# Nanobody mutations at the TonB interface

The target was TonB from Chromatiaceae: MHAGTTPSKRTESRTEQTGVDRPARPIAGNPPPRYPRRARRQGVEGRVLIRVVVGADGRVGATTLIESSGHRLLDDAALRAVARWRFAPAWQAGRAVAAQLTVPVIFRLESG

The starting nanobody, numbered sequentially rather than by an antibody scheme: EVQLVESGGGLVQAGGSLRLSCAASGFTFSLANVYWYRQAPGKEREWVAAITVTGSTFYADSVKGRFTISRDNSKNTVYLQMNSLKPEDTAVYYCNVLVVRPSSPPKDYWGQGTQVTVSS

In silico complex, binder last:
């Protein structure tokens, strides 16, 4: 029986040894998520986590619900808002690059 | 009123360690991703590390393996453990959160910063 050893290849690149130098971030002026009227009336609260792929052009690509609030109305409101947002893109080695960002959206009724 | 206060900076020799803290008031860290940035004189602010609400951690390549971000939600505090410090780590270090709530535009909050100086 041959024990297969997976070759380990160490690639050294002085210009490519970094992750992002600046993460993507939403721009000022993006419209906020709207609290759904039925959820507000019913006292429904929660947190939604959305993974957003931000292109090098700052536009939203894929969005993925990675943590549900447990309430579809809140989840849908958060996804709809974030899908239309604009971002400052991530940067790496002096260039804008596509990157992911986790966006938490918090639905609370009385406190900031 | 969200406020972030960094502490733990100082002067240290190359190869040394420092632990930075970021304490929040008016806000609960369990509700946000938390970021560390740094800015050296005359340079743009650069991202250093992040910890998500789920506890996933991310590091800029220049600090990976040397810096560790962590959070203690019971103390409403995030930490940046900095080991094997180099003179190029000299900067003011800032913590930052992005807060997304209904009916308010997304907003970044920044601390005042804490100076880290690494001498050769």
């Amino acid at each position: 029986m041959h024990a297969g050893t997976t070759p380990s290849k160490r690639t050294e690149s002085r210009t490519e040894q970094t992750g992002v130098d600046r993460p993507a971030r939403p721009i000022a002026g993006n419209p906020p998520p709207r609290y759904p009227r039925r959820a507000r009336r019913q006292g429904v609260e929660g947190r939604v986590l959305i993974r957003v792929v931000v292109g090098a052009d700052g536009r939203v690509g894929a969005t993925t619900l990675i943590e549900s609030s447990g309430h579809r109305l809140l989840d849908d409101a958060a996804l709809r808002a974030v899908a239309r947002w604009r971002f400052a893109p991530a940067w790496q080695a002096g260039r804008a690059v596509a990157a992911q960002l986790t966006v938490p959206v918090i639905f609370r009724l009385e406190s900031g | 009123e969200v406020q972030l206060v960094e502490s733990g900076g100082g002067l240290v020799q190359a190869g040394g360690s420092l632990r930075l803290s970021c304490a929040a008031s008016g806000f609960t860290f369990s509700l946000a991703n938390v970021y560390w940035y740094r800015q050296a004189p005359g340079k743009e602010r650069e991202w250093v590390a992040a910890i998500t609400v789920t506890g996933s951690t991310f590091y800029a390549d220049s600090v990976k393996g040397r810096f560790t971000i962590s959070r203690d939600n019971s103390k409403n505090t995030v930490y940046l453990q900095m080991n094997s410090l180099k003179p190029e780590d000299t900067a003011v270090y800032y913590c930052n959160v992005l807060v997304v709530r209904p009916s308010s535009p997304p907003k970044d909050y920044w601390g005042q910063g804490t100076q880290v100086t690494v001498s050769s």

Every structure and binding effect described here was predicted by computation, not measured.

## CDR1 and CDR3

The first candidate carried G26T in CDR1, where the glycine made no steady contact with TonB. The result was a predicted gain, and this became the working design. Threonine made no steady contact either, so the contacts do not explain the gain.

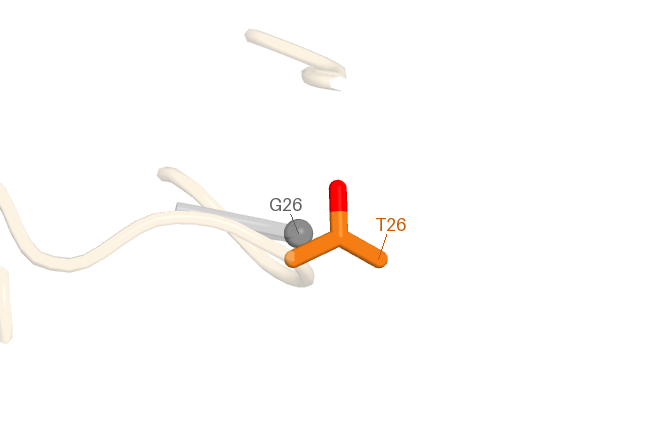
G26T, with no target residue near enough to draw; close-ups show old side chains in gray, new ones in orange and target residues in blue. Throughout, dashed lines are the polar contacts of just the one model drawn; only those that persist from model to model count as bonds in the text.

F27W/P102I changed two loops at once. F27 in CDR1 had grazed target I106, while P102 in CDR3 had rested against target Y35 and F107. The pair was predicted to bind more weakly and was dropped. W27 packed on target I106, and I102 added target P33 and R34 to the proline's partners. More contact did not help, and neither mutation could be blamed separately.

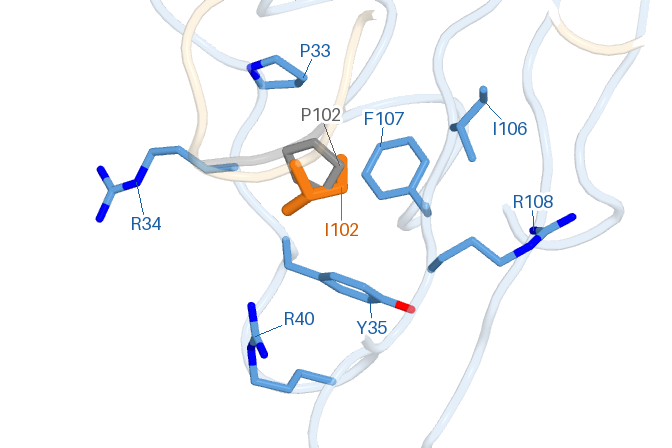
P102I near target P33, R34, Y35 and F107.

S30I replaced a CDR1 serine whose backbone hydrogen-bonded to target R47. Predicted binding was essentially unchanged, and the serine stayed. Isoleucine kept the bond, as might be expected when the side chain takes no part in it.

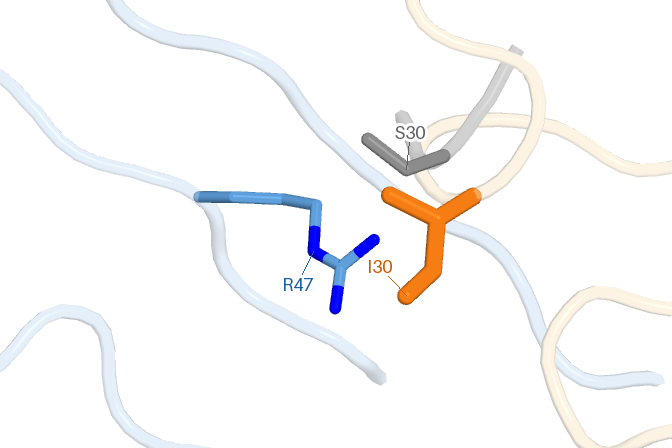
S30I beside target R47.

Y35I altered the CDR1 tyrosine that lay against target P23 and R25. A large predicted loss ruled it out. The complex could no longer be modelled with confidence, so no new contacts could be assigned. A broad ring probably covers the proline and the arginine's long side chain in a way that a short, branched residue cannot.

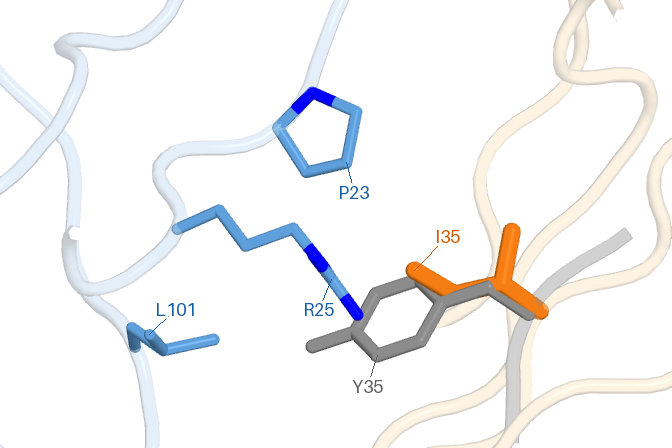
Y35I with target P23, R25 and L101.

In CDR3, R101L replaced an arginine that only brushed target P32, P33 and I106. This candidate was predicted to bind more weakly and was set aside. Leucine packed on target I106, which leaves the loss without a clear explanation in the contacts.

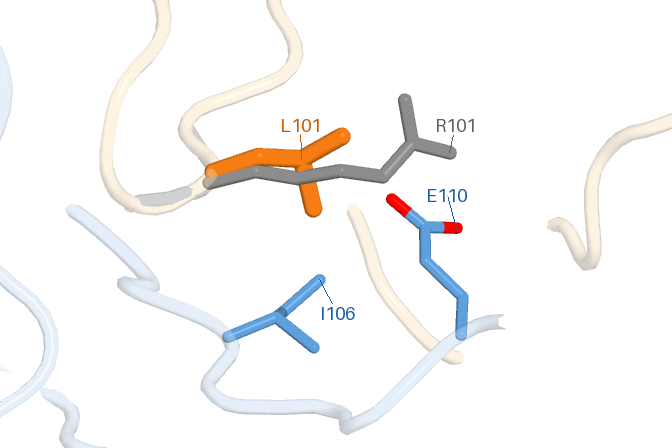
R101L near target I106 and E110.

## Along the target's strands

N33D/S103N changed two residues that bonded to TonB's main chain: N33 in CDR1 to target T102, and S103 in CDR3, through its own backbone, to target P33. Together they gave a predicted gain and entered the working design. D33 kept the old bond while adding a hydrogen bond and packing with the T102 side chain. N103 also kept its bond and added one to the backbone of target Y35, though that did not appear consistently in later models.

The pose shifted too: binder L31 moved from target I106 to R47, binder V53 left target L49 and packed on T102, and binder S30 lost its bond to R47. The extra hydrogen bonds may have helped, but this candidate alone could not divide the credit.

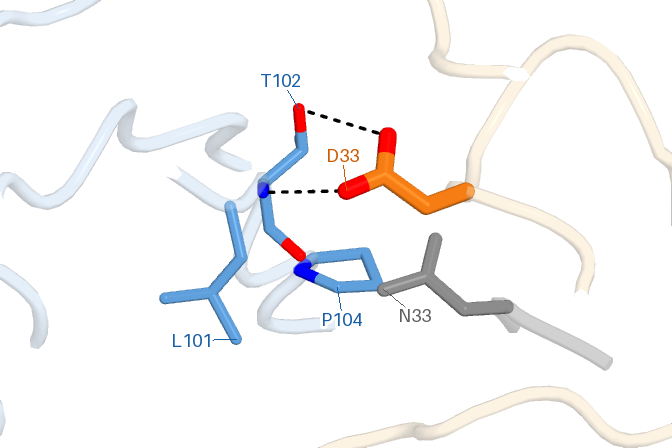
N33D with target L101, T102 and P104.

L31I rearranged the CDR1 side chain now resting on target R47. It was predicted to bind more tightly and was carried forward. Isoleucine reached target L49 as well as R47, suggesting that its branching better suited this patch of strand.

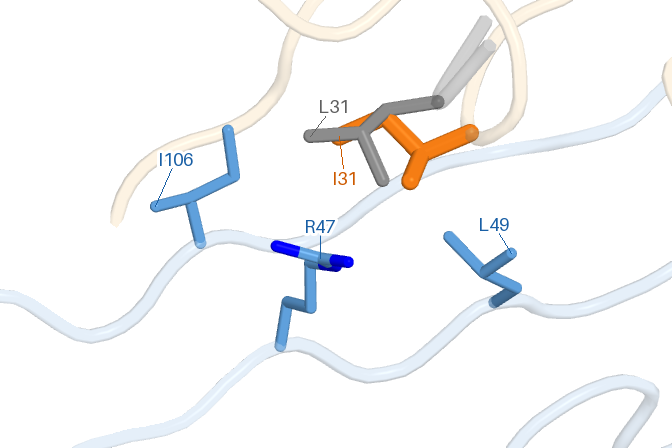
L31I with target R47, L49 and I106.

D33N restored the original asparagine in place of the aspartate, which packed on target T102 and bonded to both its backbone and side chain. The predicted loss was large, so D33 stayed. Of those contacts, asparagine retained only the backbone bond. The pose shifted, separating binder I31 from target L49 and breaking the bond from binder Y59 to target Q92. Since the two side chains are nearly the same size, the carboxylate itself seemed to matter, probably as an acceptor for the threonine hydroxyl.

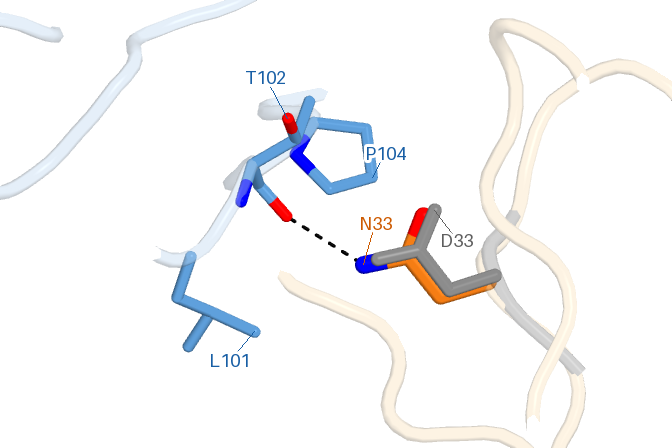
D33N near target T102 and P104, with the old binder laid onto the new pose.

D33S put a smaller polar residue at the same contact with target T102. It was predicted to bind far more weakly and was discarded. Serine hardly reached T102, and the pose again moved away from target L49 and Q92. New contacts with target R25 did not compensate. Serine was probably too short to supply either of the aspartate's bonds.

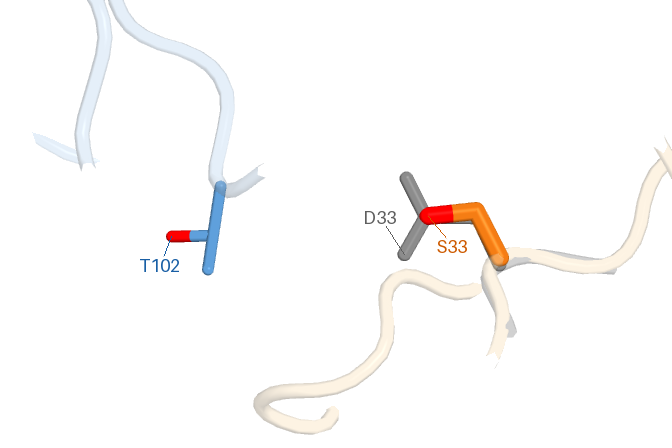
D33S beside target T102, with the old binder laid onto the new pose.

## The CDR3 and CDR1 contact surfaces

P106F enlarged a CDR3 residue that packed on target P26 and W85. Predicted binding held level, and the proline was retained. Phenylalanine kept both partners and extended to target I27 and A28, so the site appeared to have room for a ring without rewarding it.

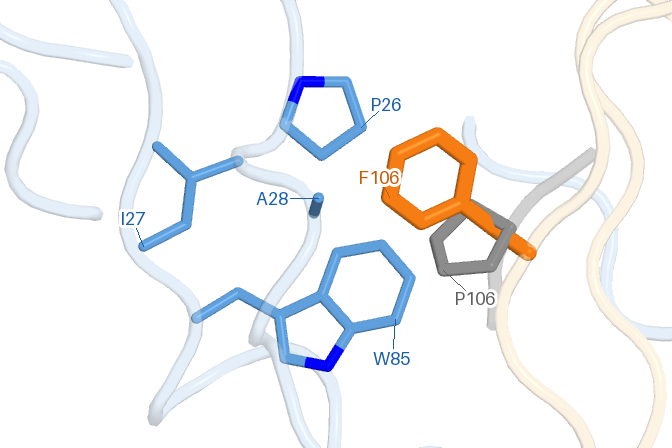
P106F with target P26, I27, A28 and W85.

D33H placed an imidazole where the aspartate made its two bonds to target T102. This brought a large predicted loss and was not kept. Histidine packed on target L101 and bonded to the T102 backbone, but missed the hydroxyl. The pose shifted and contacts with target L49, P23 and Q92 were lost, again suggesting that a backbone bond alone could not hold the arrangement.

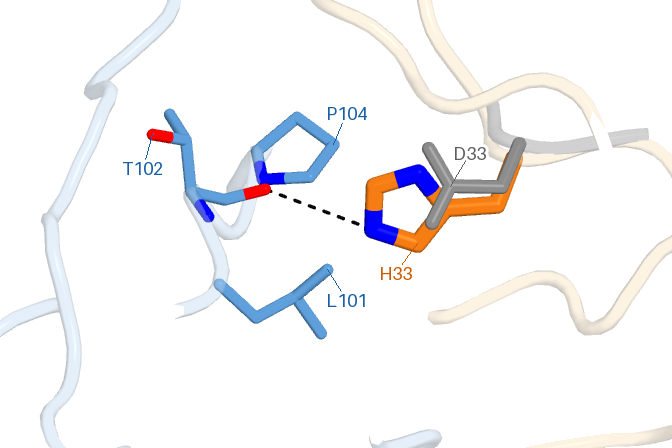
D33H near target L101 and T102, with the old binder laid onto the new pose.

P102R introduced a charge at the CDR3 proline lying against target Y35 and F107. The candidate was predicted to bind much more weakly, and P102 remained. Arginine preserved that packing and bonded to the backbones of target I106 and R108, but sat close to the positive charge of target R40. Repulsion may have contributed. So may the loss of proline's rigidity, which would also fit the earlier candidate containing P102I.

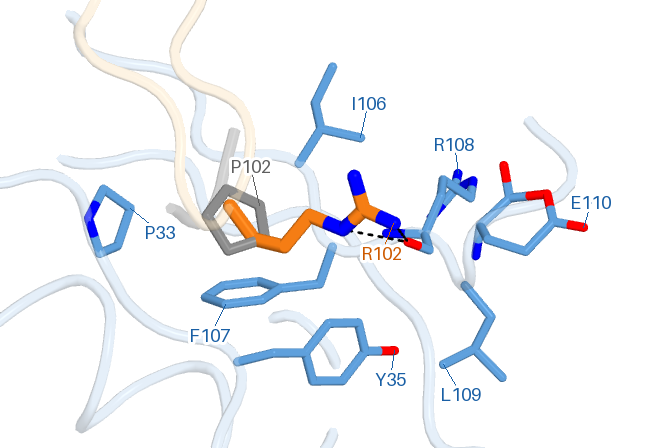
P102R among target Y35, I106, F107 and R108.

F27I removed the CDR1 ring that lightly touched target I106. It made no appreciable difference to predicted binding, and the working design kept F27. Isoleucine had no steady target contact, implying that the ring's touch contributed little.

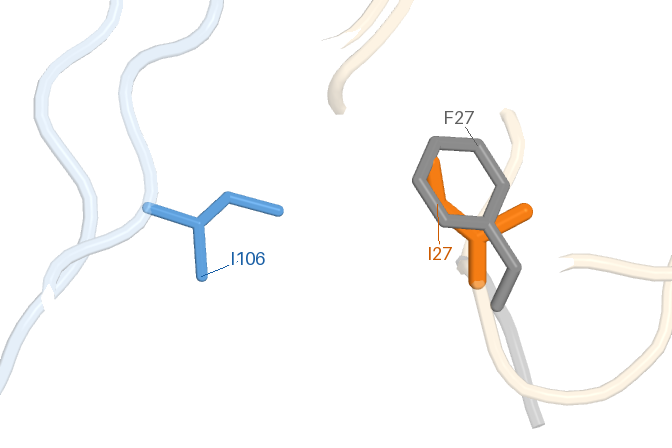
F27I near target I106.

## CDR2 and the neighboring loops

D33Q/V53T changed two residues that met target T102: the doubly bonded CDR1 aspartate and a CDR2 valine packed against it. A large predicted loss followed, and neither was adopted. T53 still packed on T102, while Q33 touched target L101 and kept only the backbone bond. That resembled the histidine result, although a cost from V53T could not be excluded.

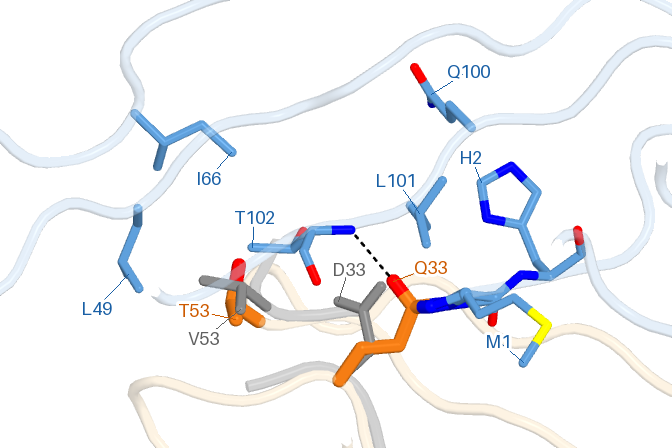
D33Q/V53T near target L49, L101 and T102.

T54Q lengthened a CDR2 residue that hydrogen-bonded to target R51. The prediction showed no real change in binding, so threonine stayed. Glutamine gave up the bond and packed on target I66, perhaps an even trade.

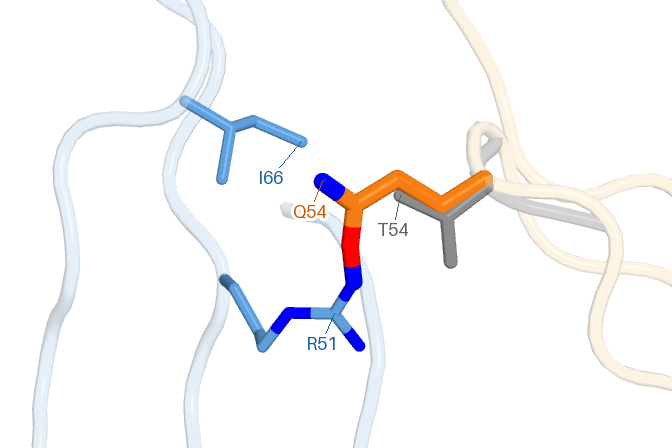
T54Q with target R51 and I66.

T54Y put an aromatic residue in place of the same threonine and its bond to target R51. Predicted binding was again about equal, and the working design was left alone. Tyrosine also settled on target I66, suggesting that this position tolerated either a polar bond or packing.

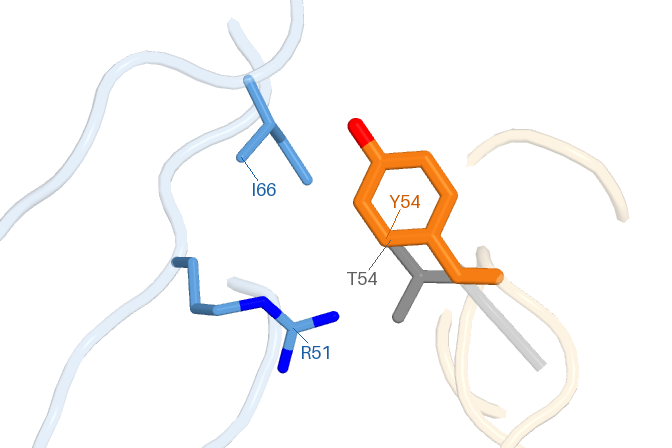
T54Y with target R51 and I66.

S104E added a negative charge to a CDR3 residue that skimmed target P32. It was neutral for predicted binding and was not taken up. Glutamate made the same faint contact and apparently found no charged partner.

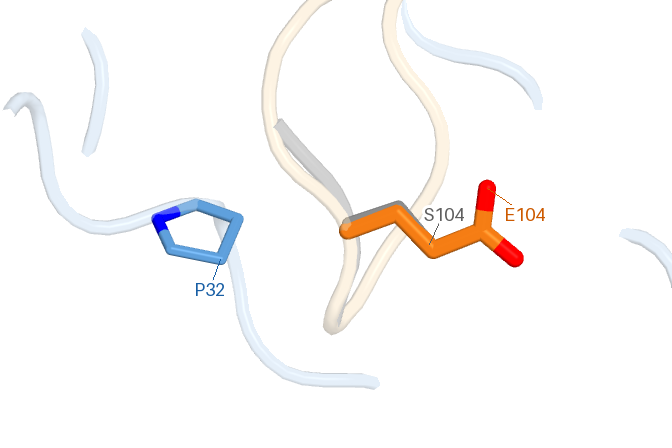
S104E beside target P32.

## What the predictions favor against TonB

The best design carried G26T/L31I/N33D/S103N. It had a confidently modelled interface and was predicted to bind far more tightly than the starting nanobody.

Its sequence was: EVQLVESGGGLVQAGGSLRLSCAASTFTFSIADVYWYRQAPGKEREWVAAITVTGSTFYADSVKGRFTISRDNSKNTVYLQMNSLKPEDTAVYYCNVLVVRPNSPPKDYWGQGTQVTVSS

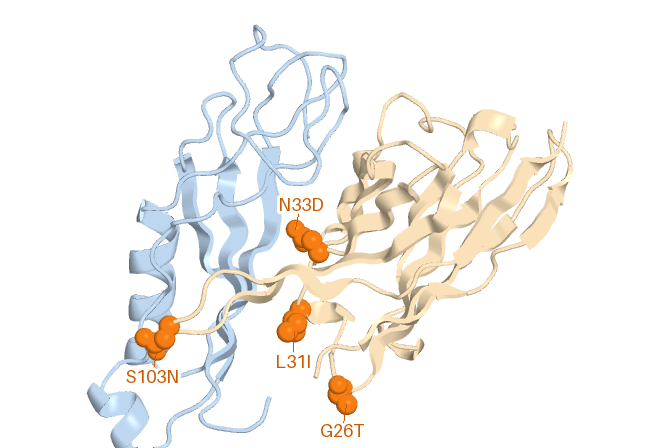
The final complex, with TonB in pale blue, the nanobody in pale orange and the mutated side chains as orange spheres.

The clearest predicted preference was for aspartate at binder position 33, bonding to both the backbone and hydroxyl of target T102. Beside it, the predictions favored isoleucine over leucine at 31 against target R47 and L49, tyrosine over isoleucine at 35 against target P23, and proline at 102 against target Y35 and F107. Binder T26 and R101 were also preferred, for reasons the contacts did not reveal, while the effect of N103 was never isolated.

Other modelled contacts were never tested by mutation. Binder V100 packed among target P33, W85, V103 and V105 and paired its backbone with target P104 and I106. Binder L98 lay on target P26, binder D108 formed a salt bridge with target R25, and framework W47 covered target D21 through P23.

The predictions argued against replacing binder D33 with neutral polar residues, swapping the ring at 35 for a short branched side chain, or placing a positive charge at 102 near target R40. Single substitutions at binder 27, 30, 54, 104 and 106 changed little. Overall, they favored well-placed hydrogen bonds and a close fit over simply adding contact.